# Side chains that suit a Streptomyces CBM6 domain-containing protein

A tryptophan at the very end of the chain is the most distinctive residue of this site, offering a broad indole ring beside a patch of strands and loops. The target is a CBM6 domain-containing protein from Streptomyces, possibly just one domain of it, and the binder is a 94-residue minibinder. All the structures and outcomes here are model predictions, and none comes from an experiment.

Target sequence: MNTRADFRMIRFNQRIGARTPPSGFVAGSSRYVGTETTAEEFEIDTAPVGDGYLVMQVYGVNFTGHRVLINGRDLPDFDIAAGPQGQVLWQTWMDPIEEGILKQGSNTIQIQHGTTSSRRVDNFIVRDVVVHWREAADGGTQDGGDAQNQW

Starting binder: GEKELIKIAKKLPKNVLKYIEYIIDEDGKVVIEKIEDYYVILAIPKDEKKRALVFVFKDGKLVNQFIVNRKIYKNYEELIEHVIKVTKAMEKSQ

In the starting complex, the binder's fourth strand and the following loop pair with the target backbone at T92 and M94. The binder's second helix sits by the target's P84–Q85 loop, while its third helix runs across target Y53, V55 and Q57. Several binder residues gather around that terminal tryptophan, W151.

Every change is made in the binder, and each variant is built on and compared with the best design so far, the incumbent.

## 1. Y19F and I67L

Y19F with I67L may make the binder less potent than the incumbent, so the starting design stays. Binder Y19, in the second helix, rests against target P84, and I67, on the pairing strand, lies against target Q91 and W93. The variant cannot be placed reliably, so its contacts are unknown. Losing the tyrosine hydroxyl could matter, as could trading a strand-friendly, beta-branched isoleucine for leucine.

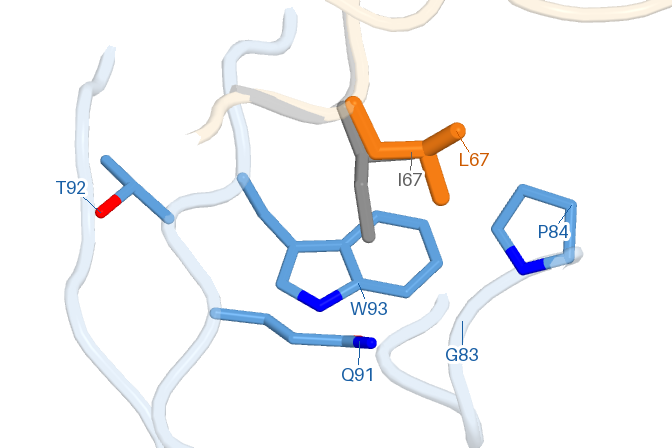
I67L near target Q91, T92 and W93, with the variant laid onto the earlier pose; in close-ups the old side chain is gray, the new one orange and target residues blue. Only one of the repeated predictions is pictured each time, with dashes for its possible hydrogen bonds; the text goes by what most predictions agree on, which may be fewer bonds.

## 2. Y76P and Q94H

The Y76P and Q94H variant gains predicted affinity and becomes the incumbent. Binder Y76, early in the third helix, only grazes target Q150, and proline there keeps no lasting contact. At the binder's C terminus, Q94 has no regular partner, whereas H94 lies against target R127 and hydrogen-bonds to R127 and D128.

An imidazole suits that charged pair because it can both donate and accept hydrogen bonds, though proline might also help by steadying the start of the helix. Neither change is tested alone. The gain comes despite binder Y73 losing its hydrogen bond to target Y53, and binder I44 and R70 leaving target W151 as I72 reaches it.

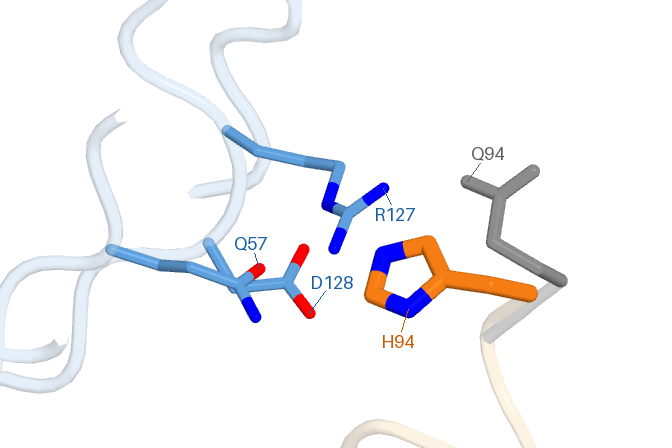
Q94H beside target Q57, R127 and D128, with the old binder laid onto the new pose.

## 3. V16F

The predicted binding call for V16F is a large loss. Binder V16, in the second helix, makes no consistent contact with the target, while F16 reaches target P84 and Q85. Binder I72 also slips off target W151. The new contacts do not explain the drop, but a bulky ring may crowd the target loop or disturb the helix's seating within the binder.

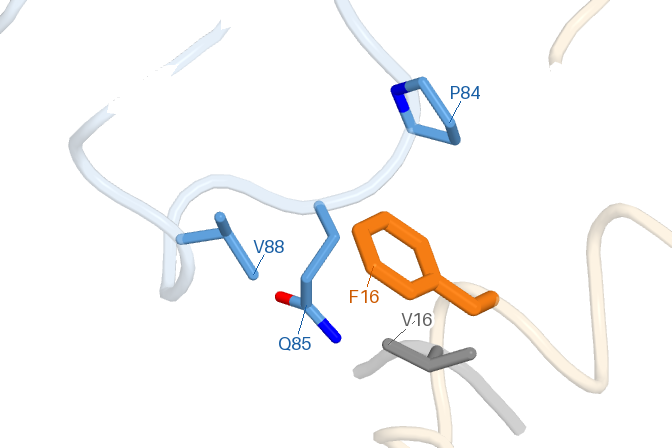
V16F near target P84, Q85 and V88.

## 4. Y19V

After Y19V, the predicted affinity is about the same, and the incumbent stays. Valine touches target P84 just as tyrosine does, suggesting that a small nonpolar surface is enough against the proline ring. Binder I72 loses target W151 here too, so that contact seems dispensable.

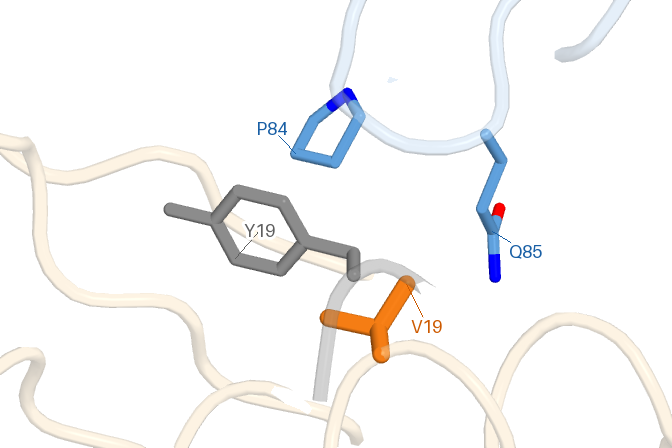
Y19V beside target P84 and Q85.

## 5. I67A

I67A in the binder: likely a far poorer binder than the incumbent. Alanine preserves the backbone hydrogen bonds to target T92 and M94 and still touches W93, but it no longer reaches Q91. A new hydrogen bond from binder R51 to the backbone of target D79 does not make up for it. Strand pairing alone appears insufficient: this position probably needs enough side chain to cover both Q91 and W93.

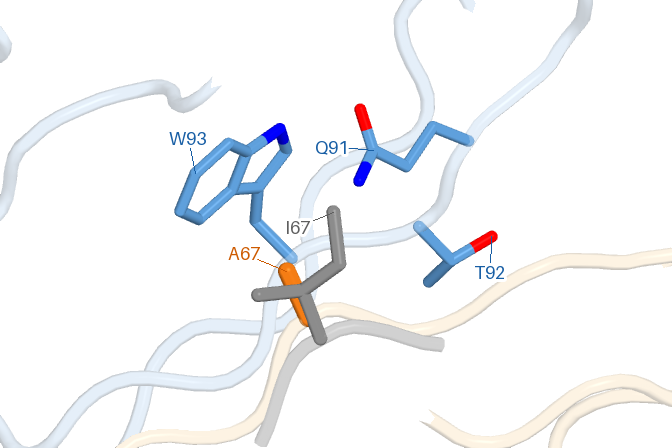
I67A opposite target Q91, T92 and W93.

## 6. L62I and F66L

L62I with F66L may leave the binder much less potent than the incumbent. Both positions are on the fourth strand, where L62 has no regular target partner and F66 covers target T92 and M94. No trustworthy binding pose emerges for the variant. Removing an aromatic face from the methionine is a plausible cause, although L62I could also upset the binder's own fold.

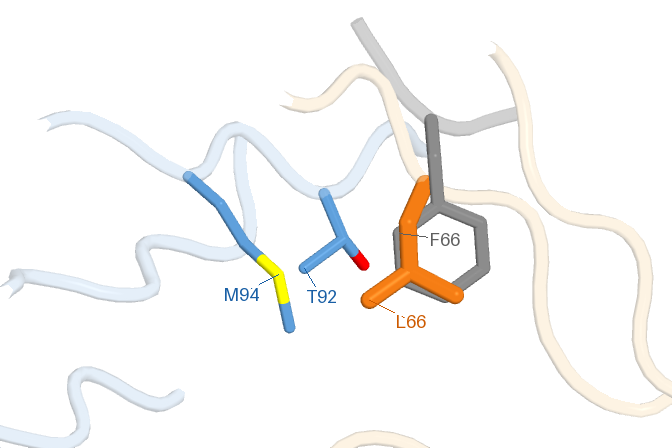
F66L beside target T92 and M94.

## 7. N15F

The N15F variant is predicted to lose affinity. Binder N15, in the second helix, only brushes target Q85 in the incumbent, and phenylalanine makes fuller contact with it. The contacts alone do not account for the loss, though a purely nonpolar ring may be a poor partner for the glutamine amide.

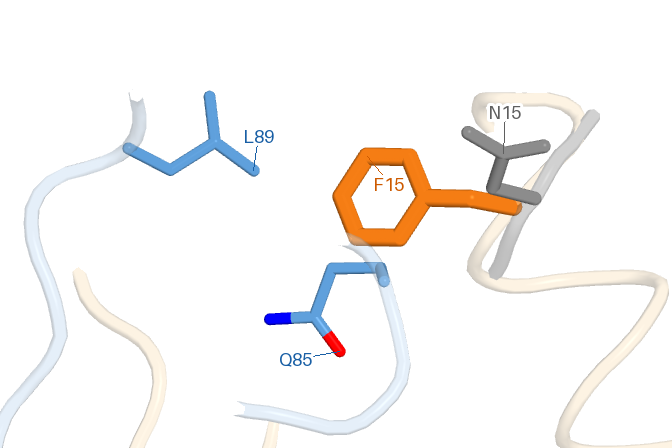
N15F near target Q85 and L89, with the old binder laid onto the new pose.

## 8. K74R

The computed binding call for K74R is essentially no change, so lysine stays. Binder K74, in the loop before the third helix, leans on Q148 in the target's tail. Arginine keeps the positive charge but finds no lasting partner, while elsewhere binder F55 meets target Q85. Either the Q148 contact is worth little or the new contact offsets it.

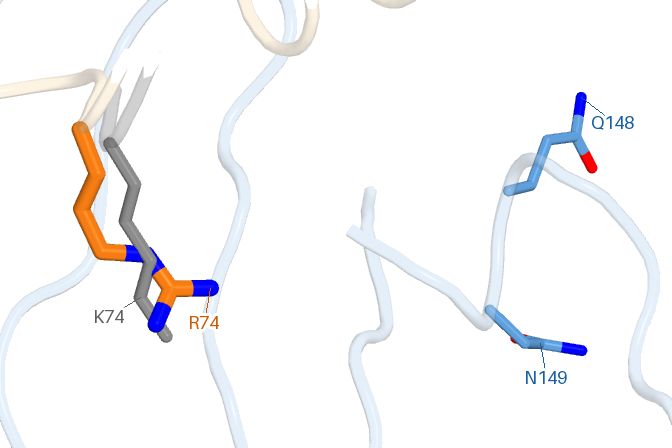
K74R near target Q148 and N149.

## 9. I67T and V86A

After I67T and V86A, the modelled affinity is lower. Threonine keeps the strand pairing and the contact with target W93, but meets Q91 through a hydrogen bond instead of nonpolar packing. In the third helix, binder V86 sits against target V55, whereas A86 touches W151 instead.

Binder H94 also loses its hydrogen bond to target D128, and I72 leaves W151, while binder K71 picks up target P96. Both changes remove nonpolar surface from the interface, so either could be responsible.

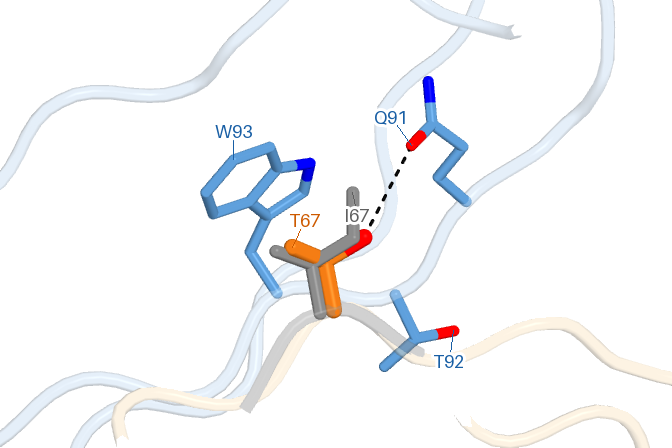
I67T opposite target Q91, T92 and W93.

## 10. Q65N and I67V

Q65N and I67V in the binder: likely on par with the incumbent, which stays. N65 retains glutamine's hydrogen bond to target Q85 and its backbone pairing with T92. V67 keeps the pairing too and, unlike alanine, still covers both target Q91 and W93. Elsewhere, binder M90 gains target T92 and I72 loses W151. The result fits a preference for a beta-branched, nonpolar residue at 67.

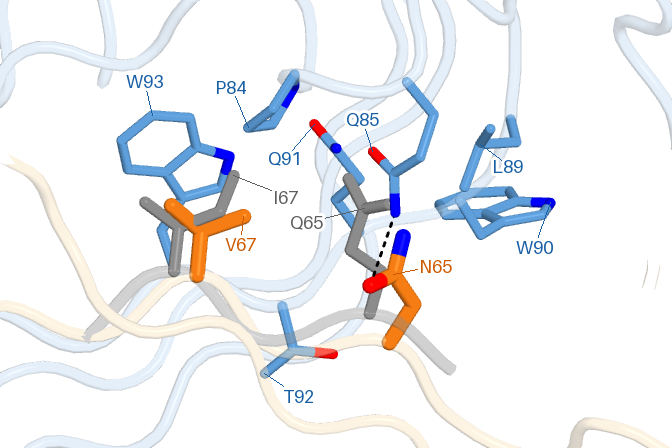
I67V and Q65N by target P84, Q85 and the stretch from L89 to W93.

## 11. N15L and H82W

N15L with H82W may render the binder less potent than the incumbent. Leucine at 15 skims target Q85 as lightly as asparagine does. Binder H82, in the third helix, nestles against target Y53, H132 and W151; tryptophan keeps H132 and W151 but trades Y53 for M94. Binder K71 also gains target P96. The larger ring may fit this spot badly, but the pair does not isolate that effect.

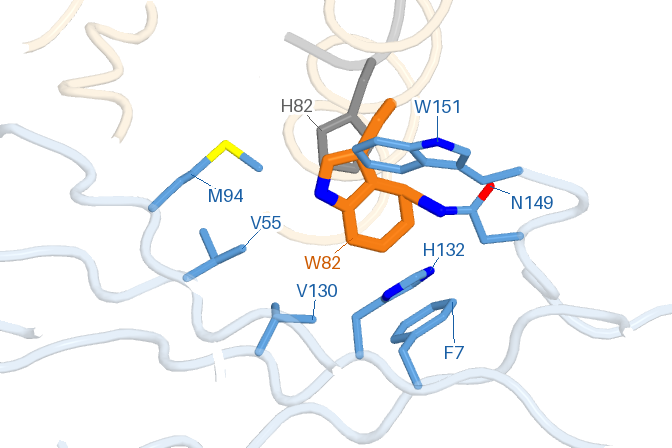
H82W among target residues including V55, M94, H132 and W151.

## 12. S93E and H94Y

The S93E and H94Y variant loses a great deal of predicted affinity. Binder S93, at the end of the third helix, lightly touches target R11 and D128, and E93 makes a backbone hydrogen bond to R11. Y94 lies against R11 too, abandoning histidine's hydrogen bonds to target R127 and D128. Losing those bonds could explain the drop, as could bringing a carboxylate near the negatively charged D128.

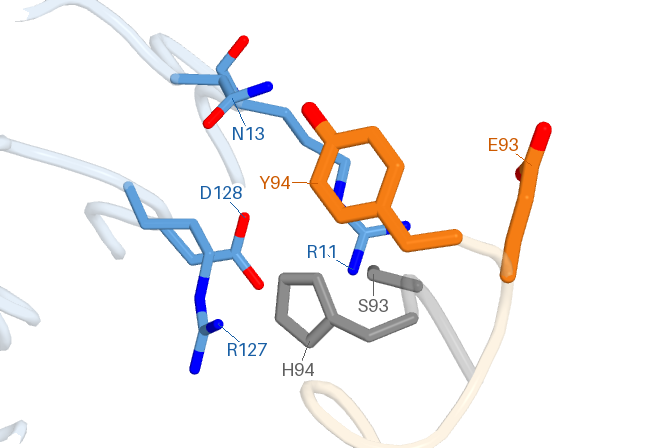
H94Y and S93E near target R11, N13, R127 and D128, with the old binder laid onto the new pose.

## 13. Q65M and I67Y

The predicted binding call for Q65M with I67Y is a loss. The backbone pairing survives at both positions. M65 gives up the hydrogen bond to target Q85 and rests on Q91, while Y67 keeps W93 but loses Q91. Binder S93 gains a hydrogen bond to target R11. A long aromatic side chain may suit 67 less than a compact branched one, though the missing Q85 bond is an equally available explanation.

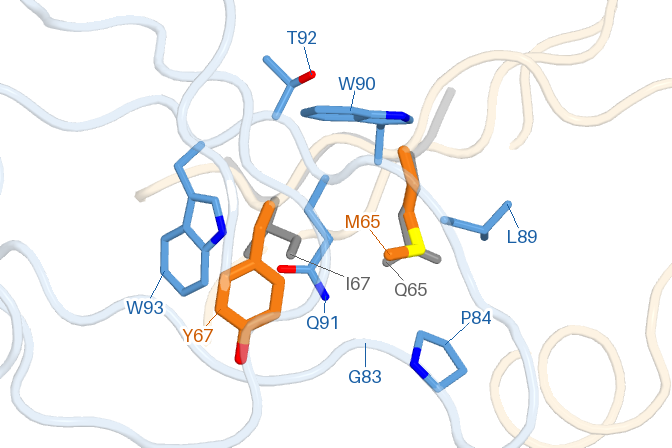
I67Y and Q65M by target G83, P84 and the stretch from L89 to W93.

## 14. R51Y and S93E

After R51Y and S93E, the expected affinity is far lower. Binder R51 reaches from a loop to lie along target W93 and form a salt bridge with D95, a bridge tyrosine cannot make. S93E again replaces the small residue near target R11 and D128. The variant's position on the target is too uncertain to read contacts from. Both variants carrying S93E fare very badly, which makes it suspect, but each has another damaging candidate.

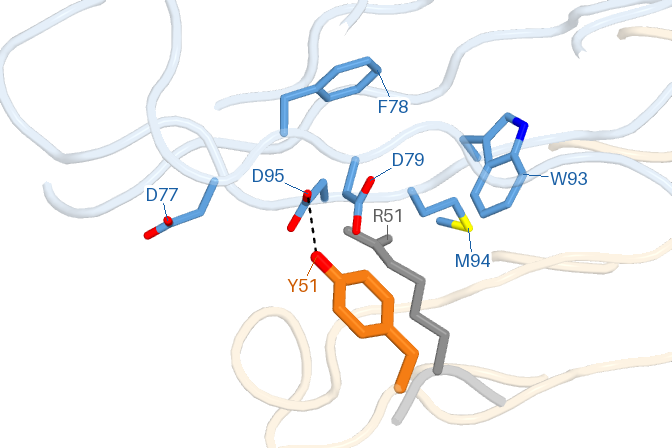
R51Y near target D77, F78, D79, W93, M94 and D95.

## 15. H82Y

H82Y in the binder: likely a poorer binder than the incumbent. Tyrosine keeps target H132 and W151 and even adds a hydrogen bond to H132. Like tryptophan, however, it exchanges Y53 for M94. This time the change stands alone, supporting the inference that the smaller histidine ring fits better beside target Y53.

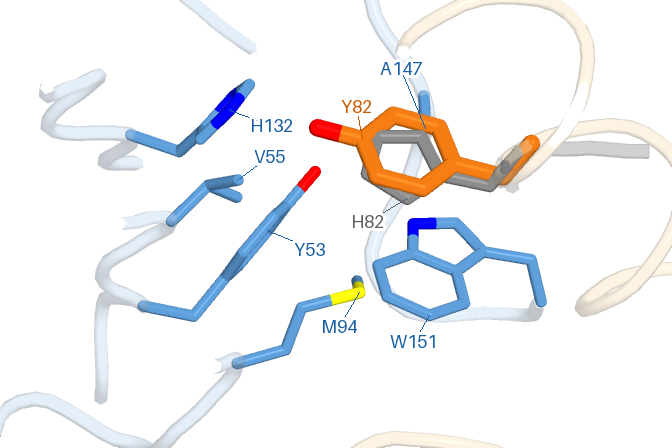
H82Y among target residues including Y53, M94, H132 and W151.

## 16. V16F and E78Q

V16F with E78Q may make the binder less potent than the incumbent. F16 again presses against target P84 and Q85, which valine does not regularly reach. Binder E78, in the third helix, grazes target W151, and Q78 has no persistent contact. Binder K71 gains target P96, and S93 hydrogen-bonds to target R11. The loss is milder than with V16F alone, so E78Q may soften it, though its own contacts do not show how.

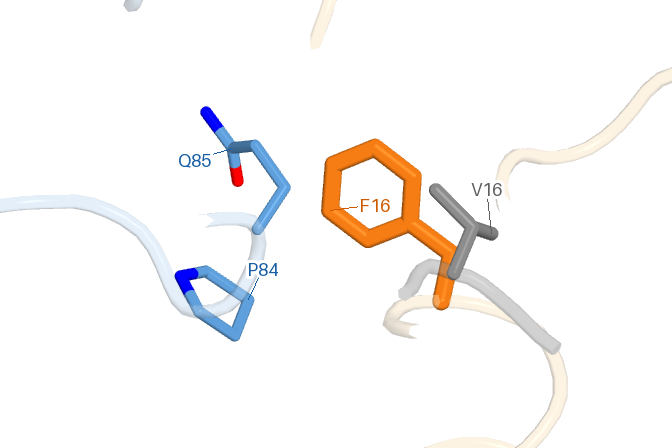
V16F beside target P84 and Q85.

## 17. N15H

The N15H variant gains predicted affinity and takes over as the incumbent. Where asparagine only brushes target Q85, H15 settles against both Q85 and L89 and makes a backbone hydrogen bond to Q85. Binder S93 also gains a hydrogen bond to target R11.

Neither phenylalanine nor leucine at 15 makes that Q85 bond or reaches L89. Histidine probably suits this mixed surface because its ring is flat enough to lie against leucine yet polar enough to sit by glutamine.

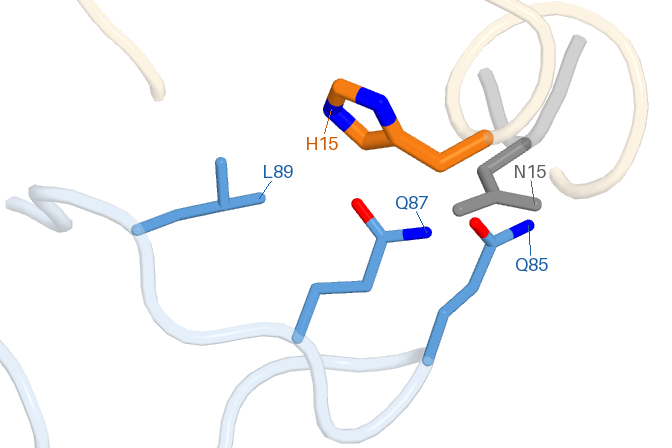
N15H near target Q85, Q87 and L89, with the old binder laid onto the new pose.

## 18. Y73F

The computed binding call for Y73F is a gain, and the change is kept. In the incumbent, binder loop residue Y73 no longer has its original hydrogen bond to target Y53 and only skims W151. F73 tucks against target Y53 and M94 and makes a backbone hydrogen bond to W151. Binder I44, R70 and P76 also close around W151, although S93 loses its hydrogen bond to target R11. Removing a hydroxyl that lacks a target partner plausibly lets the ring settle into this largely nonpolar spot.

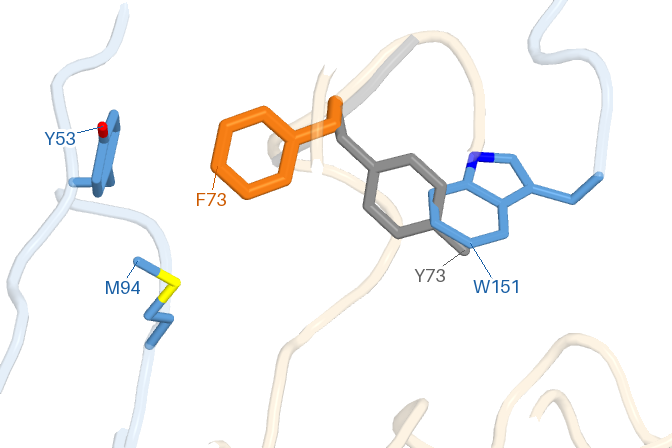
Y73F among target Y53, M94 and W151.

## What this target wants

The best design overall carries N15H, Y73F, Y76P and Q94H. It is predicted to bind far better than the starting design, with a confidently modelled interface.

Final binder: GEKELIKIAKKLPKHVLKYIEYIIDEDGKVVIEKIEDYYVILAIPKDEKKRALVFVFKDGKLVNQFIVNRKIFKNPEELIEHVIKVTKAMEKSH

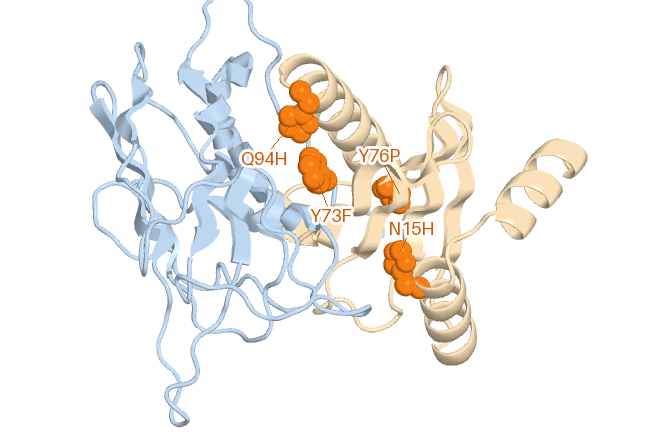
The whole final complex, with the target pale blue, the binder pale orange and side chains that differ from the start as orange spheres.

The predictions favor a binder strand paired with target T92 and M94, with a beta-branched, nonpolar residue at binder position 67 covering target Q91 and W93. Isoleucine serves, and valine appears acceptable. Binder F66 over target M94 and R51 bridging to target D95 look worth keeping, although each is changed only as part of a pair.

Around target Y53, M94 and W151, the predictions favor phenylalanine at binder position 73 and histidine at 82. At the polar edges they favor histidine at 15, against target Q85 and L89, and the design with histidine at 94, against target R127 and D128, whose gain is shared with P76. Binder position 19 tolerates valine, and 74 tolerates arginine.

They disfavor alanine at 67, phenylalanine at 15 or 16, larger aromatics at 82 and, less certainly, glutamate at 93. Several of those changes add contacts and still lower predicted affinity, so the size and polarity of a side chain seem to matter more here than how much of the target it touches.